# Mutating a minibinder against a flavodoxin-like protein

The surface covered by the binder consisted mostly of loops, with tryptophan and tyrosine rings beside a stretch rich in threonine, serine and glycine. It belonged to a flavodoxin-like domain-containing protein from Intestinibaculum porci, and the sequence used may be one domain of that protein.

Target sequence: MSKTIVTYFSATGTTRRVAEKLAQEKQTDILEIKPVIPYTNEDINWQDNESRANREGRDQVEVAMEPLDIRDYDDIYVGFPIWWYTAPRIIFSFFKTHDFSNKTVHLFATSGGSSIQRAQQDLSKAFPQVKIVDAKRY

The starting design, a helical minibinder of 65 residues: MEEELRRELEEELEEAREEGETLKVLALEAVRDMRFDGGNWAERKKRYGEDAKTIDNIIRDIFFE

In silico complex, binder last:
């Protein structure tokens, strides 16, 4: 039997709520993908082109994250808000710093309007060795 | 990368216009102006009057949650 976990990054709580519902429906464990330095409201201010989130995306920053233990899971759900049509840089850090060998990955994302397709393309291009099998926008 | 993001924004803007989503159209135009065309929110929001907060919230929902 494969073992499934839901993982997610959330800055404002919207993705957290979706991830919690998904984990409950599938009766799985859930873990938060956490940056070492949490985001503040000023960090995610779209009105400021020089806010942390805008700079991280523009400069493709490697965001430090608290490590997760996913070793015992075969199916990994990875959830995030869409930031500027793609995944937040912390998601790239998650894929770079953890071993996804022999695991399947399911992407999910939250947005009031943006598609998940570009995020899936960007992650697949950066990590062609990771088996990303689907992507769903809530 | 930046050309692809602009193209995706323009496609979403066209869809919003076709669906008659007036406030979303204004939100996407504001983002285009600020992200790609050198605009600033302080000047642009004067155009929106009482709708400025709603437009700001729509942008946050689309691009940051």
């Amino acid at each position: 039997m494969s073992k499934t976990i839901v993982t997610y990054f959330s800055a404002t709580g919207t993705t957290r709520r979706v991830a919690e519902k998904l984990a409950q429906e599938k009766q799985t464990d859930i873990l938060e993908i956490k940056p070492v330095i949490p985001y503040t409201n000023e960090d995610i201010n779209w009105q400021d082109n020089e806010s942390r989130a805008n700079r991280e995306g523009r400069d493709q920053v490697e965001v430090a994250m608290e490590p997760l233990d996913i070793r015992d899971y075969d199916d990994i759900y990875v959830g995030f808000p869409i930031w500027w049509y793609t995944a937040p840089r912390i998601i790239f850090s998650f894929f770079k710093t953890h071993d996804f060998s022999n695991k399947t990955v399911h992407l999910f994302a939250t947005s009031g309007g943006s598609s998940i397709q570009r995020a899936q393309q960007d992650l697949s291009k950066a990590f062609p060795q990771v088996k990303i099998v689907d992507a769903k926008r809530y | 990368m930046e050309e692809e993001l602009r193209r995706e924004l323009e496609e979403e803007l066209e869809e919003a216009r076709e669906e008659g989503e007036t406030l979303k159209v204004l939100a996407l135009e504001a983002v285009r102006d600020m992200r790609f065309d050198g605009g600033n929110w302080a000047e642009r929001k004067k155009r929106y009057g009482e709708d400025a907060k709603t437009i700001d919230n729509i942008i946050r929902d689309i691009f940051f949650e």

All structures and outcomes here were computed predictions, and none was measured in a laboratory. Each trial mutated the best design so far and was compared with it.

## Trial 1: M34I

The binder's Met34, in helix 2, lay against the target's Trp46 and Gln47. In the M34I variant, the binder's predicted hold on the target was stronger, and the mutation was kept. Ile34 still touched Trp46 and made a backbone hydrogen bond to target Asn49, while binder Phe64 gained contact with target Ile44 and Ala53. The shorter, branched side chain may have let the binder settle closer.

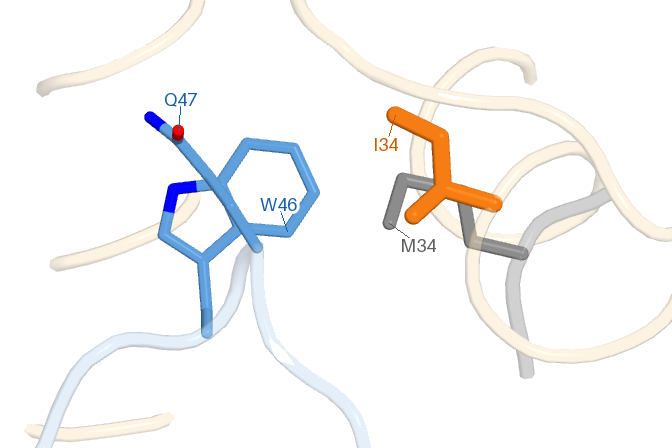
M34I beside target Trp46 and Gln47, with the old side chain gray, the new one orange and target residues blue. Dashes in these pictures mark polar contacts in a single prediction; a bond that most other predictions lack is treated as absent in the text.

## Trial 2: E4Q and E12W

In binder helix 1, Glu4 formed a salt bridge with target Arg118, and Glu12 hydrogen-bonded to target Tyr85. With E4Q and E12W, predicted binding was far down against the best design so far. The binder could not be placed reliably. Losing the charge pair or adding a bulky ring could each have been responsible.

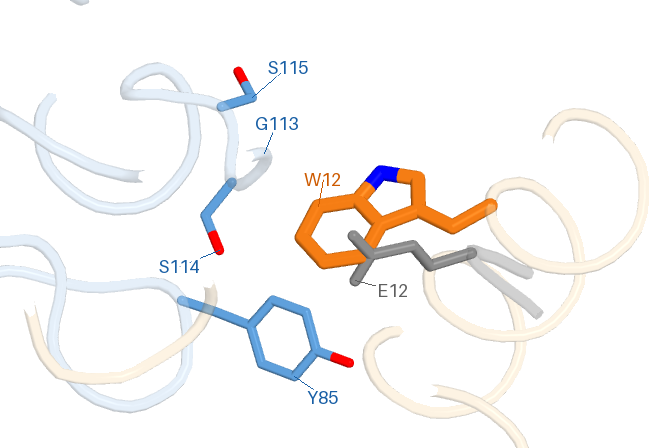
E12W with target Tyr85, Gly113, Ser114 and Ser115.

## Trial 3: F63Q and E65G

Binder Phe63, in helix 4, rested on target Trp84 and Tyr85. The binder's last residue, Glu65, hydrogen-bonded to target Thr12 and Thr14 and had a backbone hydrogen bond to Thr110. Under F63Q and E65G, the modelled affinity moved downward, and the binding geometry was uncertain. An aromatic ring and a polar side chain were lost together, so their effects could not be separated.

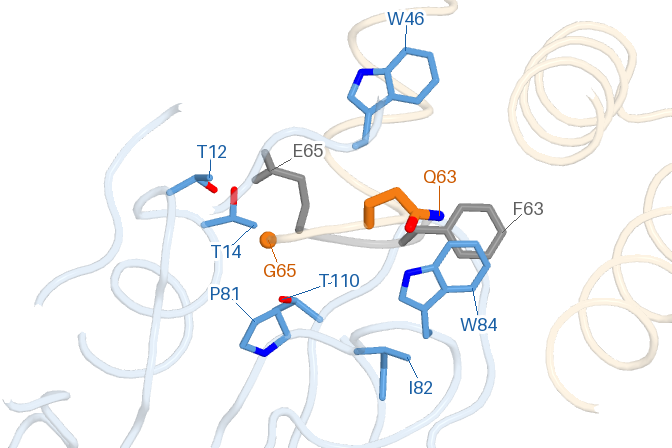
F63Q and E65G near target Thr12, Thr14, Trp84 and Thr110.

## Trial 4: L9Y and E65M

Binder Leu9, in helix 1, only grazed target Tyr85, while binder Glu65 bonded to the target's threonines. In the variant with L9Y and E65M, the predicted hold was much weaker. No dependable complex emerged. Methionine probably could not replace glutamate's hydrogen bonds, though the larger tyrosine may also have interfered.

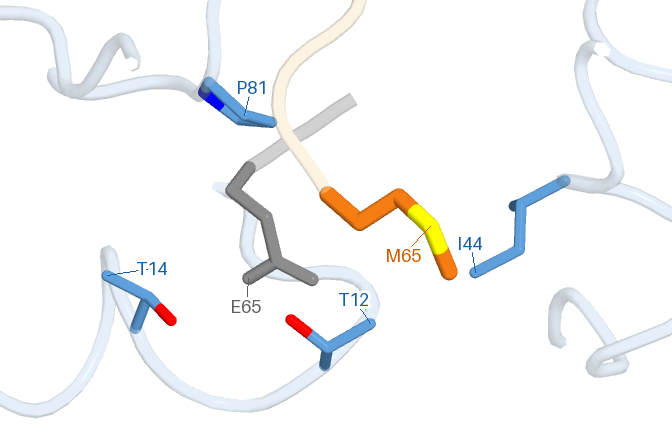
E65M with target Thr12, Thr14, Ile44 and Pro81.

## Trial 5: E65L

E65L alone replaced the binder's terminal glutamate, the partner of target Thr12, Thr14 and Thr110. Computed binding was down relative to the best design so far, and the binder's placement was unresolved. Leucine's side chain cannot form hydrogen bonds, which suggested that this hydroxyl-rich site preferred a polar partner.

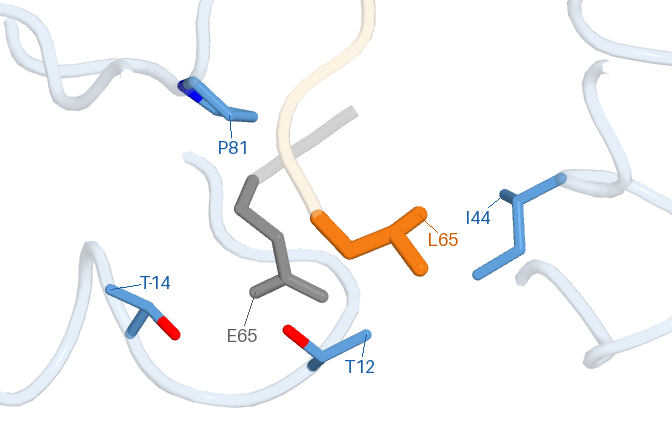
E65L with target Thr12, Thr14, Ile44 and Pro81.

## Trial 6: I59L and D61E

In binder helix 4, Ile59 touched target Trp46, and Asp61 bonded backbone to backbone with target Gly112. Under I59L and D61E, the expected affinity moved sharply downward. Both mutations preserved chemical class while changing shape, and without a trustworthy structure the large loss remained unexplained.

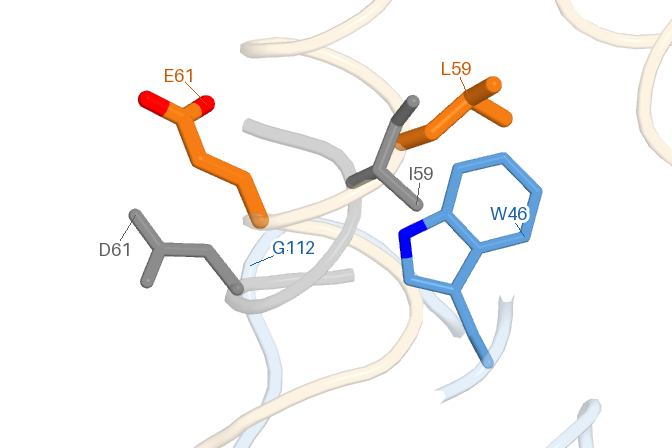
I59L and D61E with target Trp46 and Gly112.

## Trial 7: I59K and F64M

Binder Ile59 leaned on target Trp46, and Phe64, in the binder's terminal loop, sat among target Ile44, Trp46, Ala53 and Trp83. In the variant with I59K and F64M, the modelled hold was far weaker. No clear bound arrangement was found. A charge replacing a hydrophobic contact may have been costly, but this trial could not separate that from losing the ring.

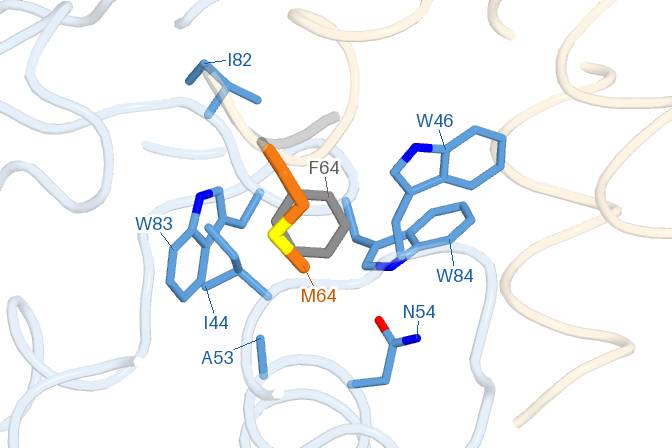
F64M among target Ile44, Trp46, Ala53 and Trp83.

## Trial 8: E65Q

E65Q gave binder Glu65, bonded to target Thr12, Thr14 and Thr110, an amide in place of its carboxylate. Predicted binding was up, and the mutation joined M34I. Gln65 hydrogen-bonded to target Thr110 and the Ser111 backbone, touched Thr14, and made a backbone hydrogen bond to Thr12. Binder Phe64 reached target Asn54 but lost its backbone bond to Trp83. An amide can donate as well as accept hydrogen bonds, which probably suited this uncharged site.

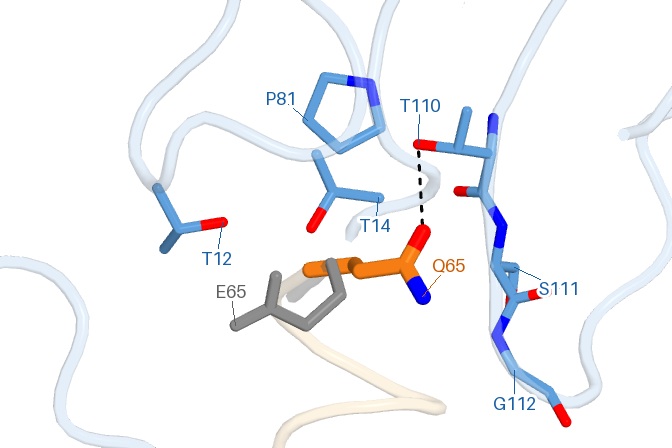
E65Q with target Thr12, Thr14, Thr110 and Ser111.

## Trial 9: Q65S

Binder Gln65 nestled against target Thr14, Thr110 and Ser111. Under Q65S, the computed affinity moved downward. Ser65 retained the backbone bond to target Thr12 and bonded to the Thr110 backbone, but glutamine's close packing was gone. Polarity alone seemed insufficient here, since the side chain apparently also needed reach.

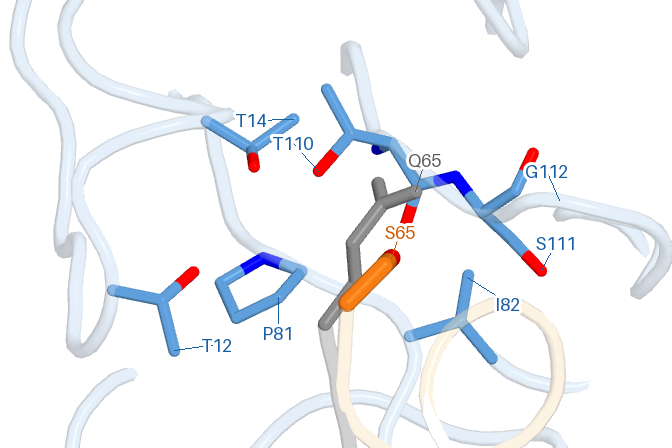
Q65S with target Thr12, Thr14, Thr110 and Ser111.

## Trial 10: I59V

Binder Ile59 contacted target Trp46. In the I59V variant, the predicted hold was stronger, and valine was carried forward. Val59 touched the same tryptophan, so the contacts did not explain the gain. A smaller side chain that remained branched near the backbone may have fitted more comfortably.

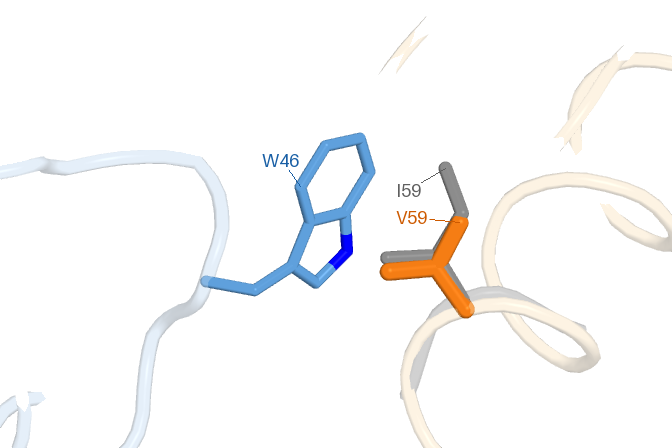
I59V beside target Trp46.

## Trial 11: E12K and D56M

Binder Glu12 hydrogen-bonded to target Tyr85, and Asp56, in binder helix 4, did so to target Trp46 and Gln47. With E12K and D56M, modelled binding was far down, and the complex could not be defined with confidence. Removing either carboxylate could have broken useful hydrogen bonds.

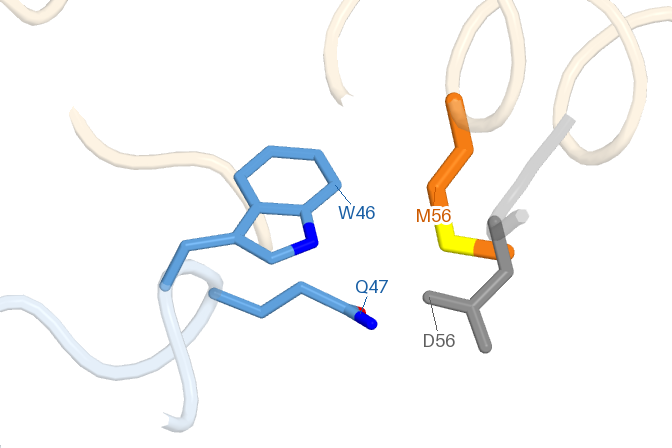
D56M with target Trp46 and Gln47.

## Trial 12: I62L and F64M

Binder Ile62, in helix 4, made backbone hydrogen bonds to target Ser111 and Ser114. Binder Phe64 touched target Trp46, Ala53, Asn54, Trp83 and Trp84. Under I62L and F64M, the predicted affinity moved upward, and both were kept.

Leu62 preserved the backbone bonds and added contact with target Gly113, while Met64 lay among target Ile44, Ala53, Trp83 and Trp84. Binder Leu5 now met target Trp84 and Tyr85, and binder Glu12 pressed against that tyrosine. The fit seemed to improve broadly, with neither mutation separable. Methionine's acceptance here pointed to I59K as the likelier problem in trial 7.

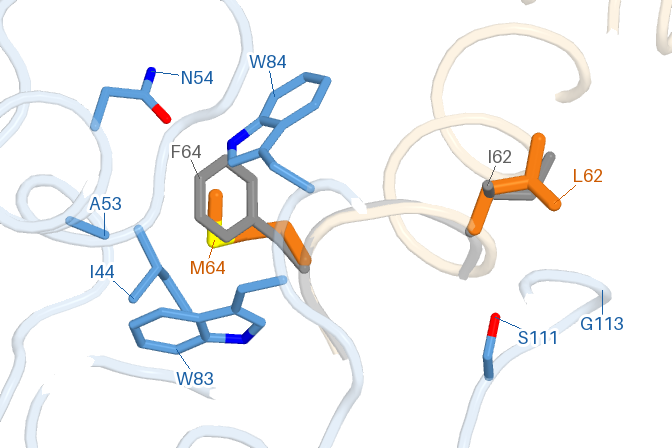
I62L and F64M with target Ile44, Ala53, Trp83, Trp84 and Gly113.

## Trial 13: E14A

Binder Glu14, in helix 1, had no lasting contact with the target. In the E14A variant, the expected hold was essentially unchanged, and the mutation was not adopted. Ala14 was similarly uninvolved, probably explaining the outcome, although binder Glu12 lost its packing against target Tyr85.

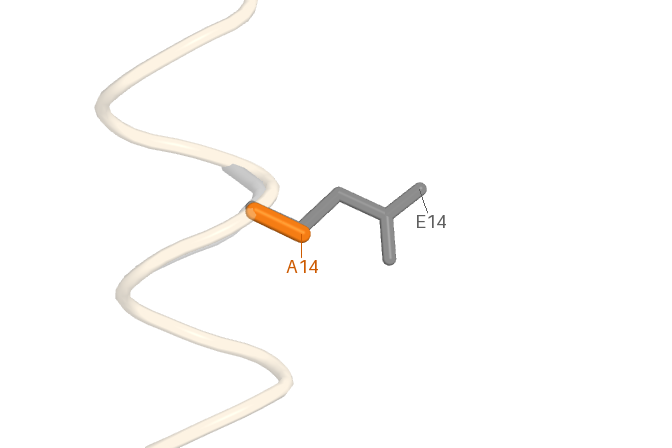
E14A, with no target residue near enough to be drawn.

## Trial 14: F63H

Binder Phe63 lay against target Trp84 and Tyr85 and bonded backbone to backbone with Trp84. With F63H, predicted binding was far down against the best design so far. His63 touched both rings and hydrogen-bonded to Tyr85, but the Trp84 backbone bond disappeared, as did that from binder Leu62 to target Ser111. The smaller, more polar ring may have seated this segment poorly.

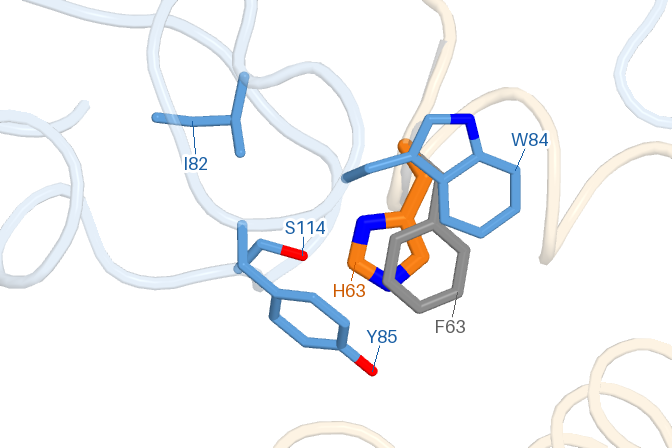
F63H with target Ile82, Trp84, Tyr85 and Ser114.

## Trial 15: E2M and E8N

In binder helix 1, Glu2 scarcely reached target Arg58, while Glu8 touched target Tyr85 and formed a salt bridge with Arg118. Under E2M and E8N, the modelled affinity moved upward, and both were retained.

Met2 lay along Arg58, and Asn8 kept the Tyr85 contact while hydrogen-bonding to Arg118. Binder Ile34 gained contact with target Gln47, and binder Arg35 formed hydrogen bonds to target Asn49. These additions may have outweighed the lost salt bridge, though neither mutation was tested alone.

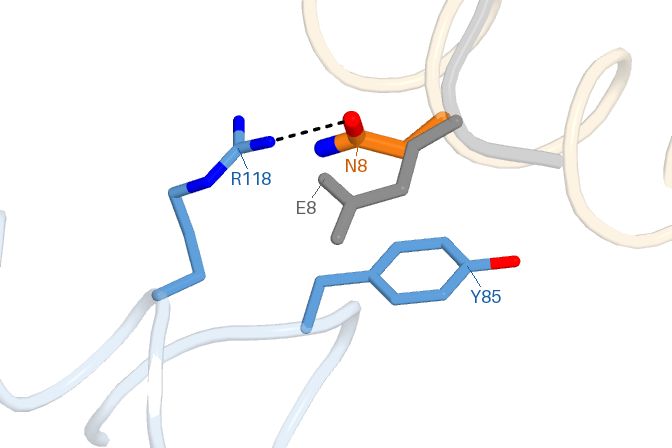
E8N with target Tyr85 and Arg118.

## Trial 16: D56L and R60Q

In binder helix 4, Asp56 hydrogen-bonded to target Trp46 and Gln47, and binder Arg60 rested on that tryptophan. In the variant with D56L and R60Q, the computed hold was weaker. Leu56 touched Trp46 without those hydrogen bonds, Gln60 only brushed it, and binder Trp41 lost contact with it. New contacts elsewhere, including binder Met64 with Trp46, apparently did not compensate.

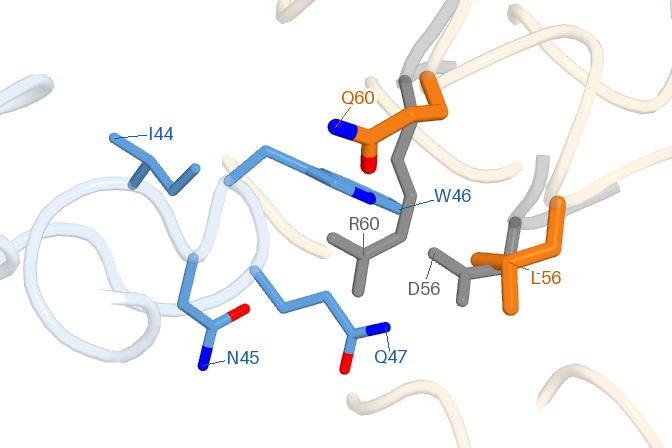
D56L and R60Q with target Ile44, Asn45, Trp46 and Gln47.

## Trial 17: E12R and I34Y

Binder Glu12 hydrogen-bonded to target Tyr85, and binder Ile34 engaged target Trp46, Gln47 and Asn49. With E12R and I34Y, predicted binding was far down, leaving no reliable placement. Tyrosine may have been too bulky. Every replacement of Glu12 had also accompanied a large loss, though always alongside another mutation.

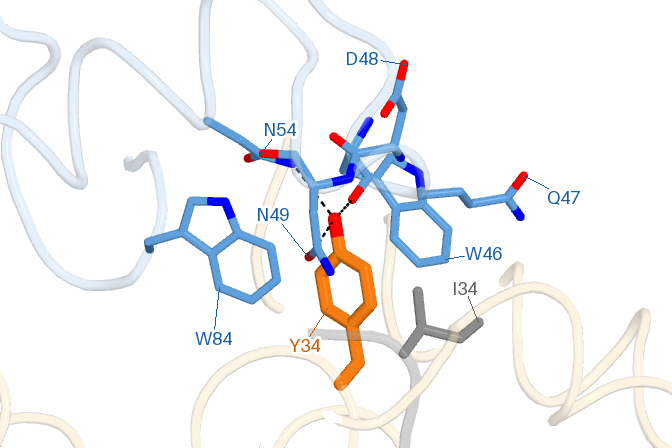
I34Y with target Trp46, Gln47, Asn49 and Trp84.

## Trial 18: L5F

Binder Leu5, in helix 1, sat against target Trp84 and Tyr85. Under L5F, the expected affinity moved downward. Phe5 reached both rings, but binder Ile34 lost target Gln47, and backbone bonds from binder Arg35 and Asp61 to target Asn49 and Ser111, respectively, disappeared. The extra bulk may have shifted the whole binder.

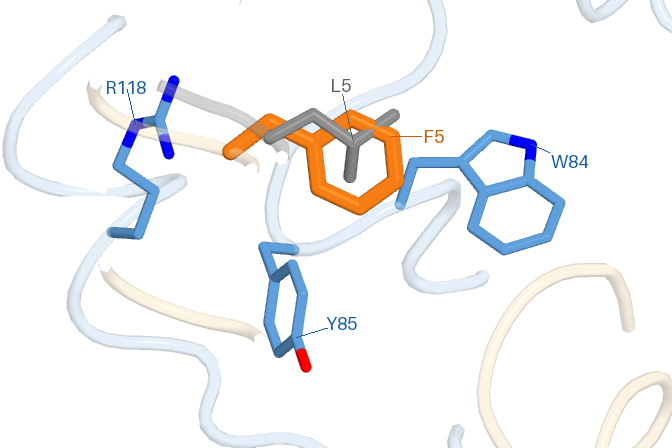
L5F with target Trp84, Tyr85 and Arg118.

## Trial 19: R35Q and F63M

Binder Arg35, in helix 2, bonded to target Asn49 and touched Asn54 and Trp84, while binder Phe63 rested on target Trp84 and Tyr85. In the variant with R35Q and F63M, the predicted hold was much weaker. Gln35 still engaged Asn49 and Trp84 and bonded to the target's Trp46 backbone, but lost Asn54 and the backbone bond to Asn49. Met63 retained phenylalanine's contacts. These modest changes did not explain so large a loss.

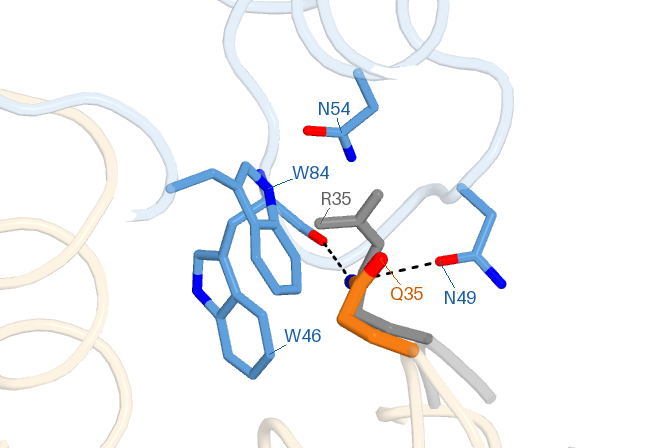
R35Q with target Trp46, Asn49, Asn54 and Trp84.

## The final design

The overall best design came from trial 15 and carried E2M, E8N, M34I, I59V, I62L, F64M and E65Q. It was predicted to bind far better than the start, with a confidently modelled interface.

Final sequence: MMEELRRNLEEELEEAREEGETLKVLALEAVRDIRFDGGNWAERKKRYGEDAKTIDNIVRDLFMQ

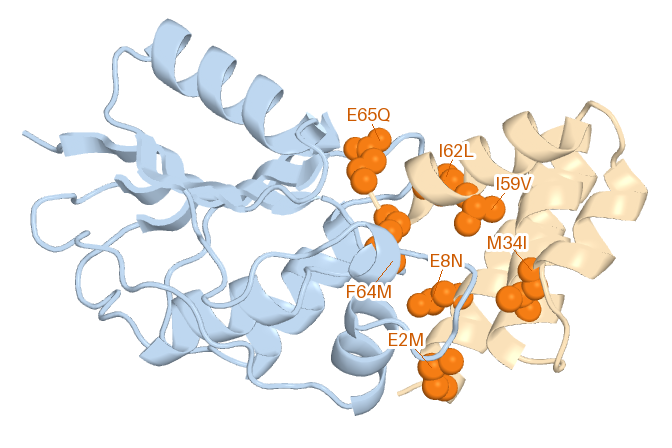
The final complex, with the target pale blue, the binder pale orange and side chains differing from the start as orange spheres.

## What this target wants from a binder

The predictions favored hydrophobic side chains of fitting size around the target's aromatic rings. Binder Val31, Ile34, Trp41 and Val59 surrounded target Trp46, supported by binder Asp56 and Arg60. Binder Leu5 and Phe63 covered target Trp84 and Tyr85, while binder Leu62 and Met64, favored as a pair, reached target Gly113 and Trp83, respectively.

At the target's threonine-rich site, they favored a long, neutral, polar side chain, the binder's Gln65, next to backbone hydrogen bonds from binder residues 61 to 63. Binder Glu4 and Asn8 served target Arg118, binder Glu12 bonded to target Tyr85, binder Arg35 bonded to target Asn49, and binder Met2 lay against target Arg58.

Single mutations argued against leucine or serine at binder position 65, histidine at 63 and phenylalanine at 5. Paired mutations suggested, less certainly, keeping the binder's Glu12, Arg35 and Asp56 and avoiding a charge at 59 or a large ring at 34.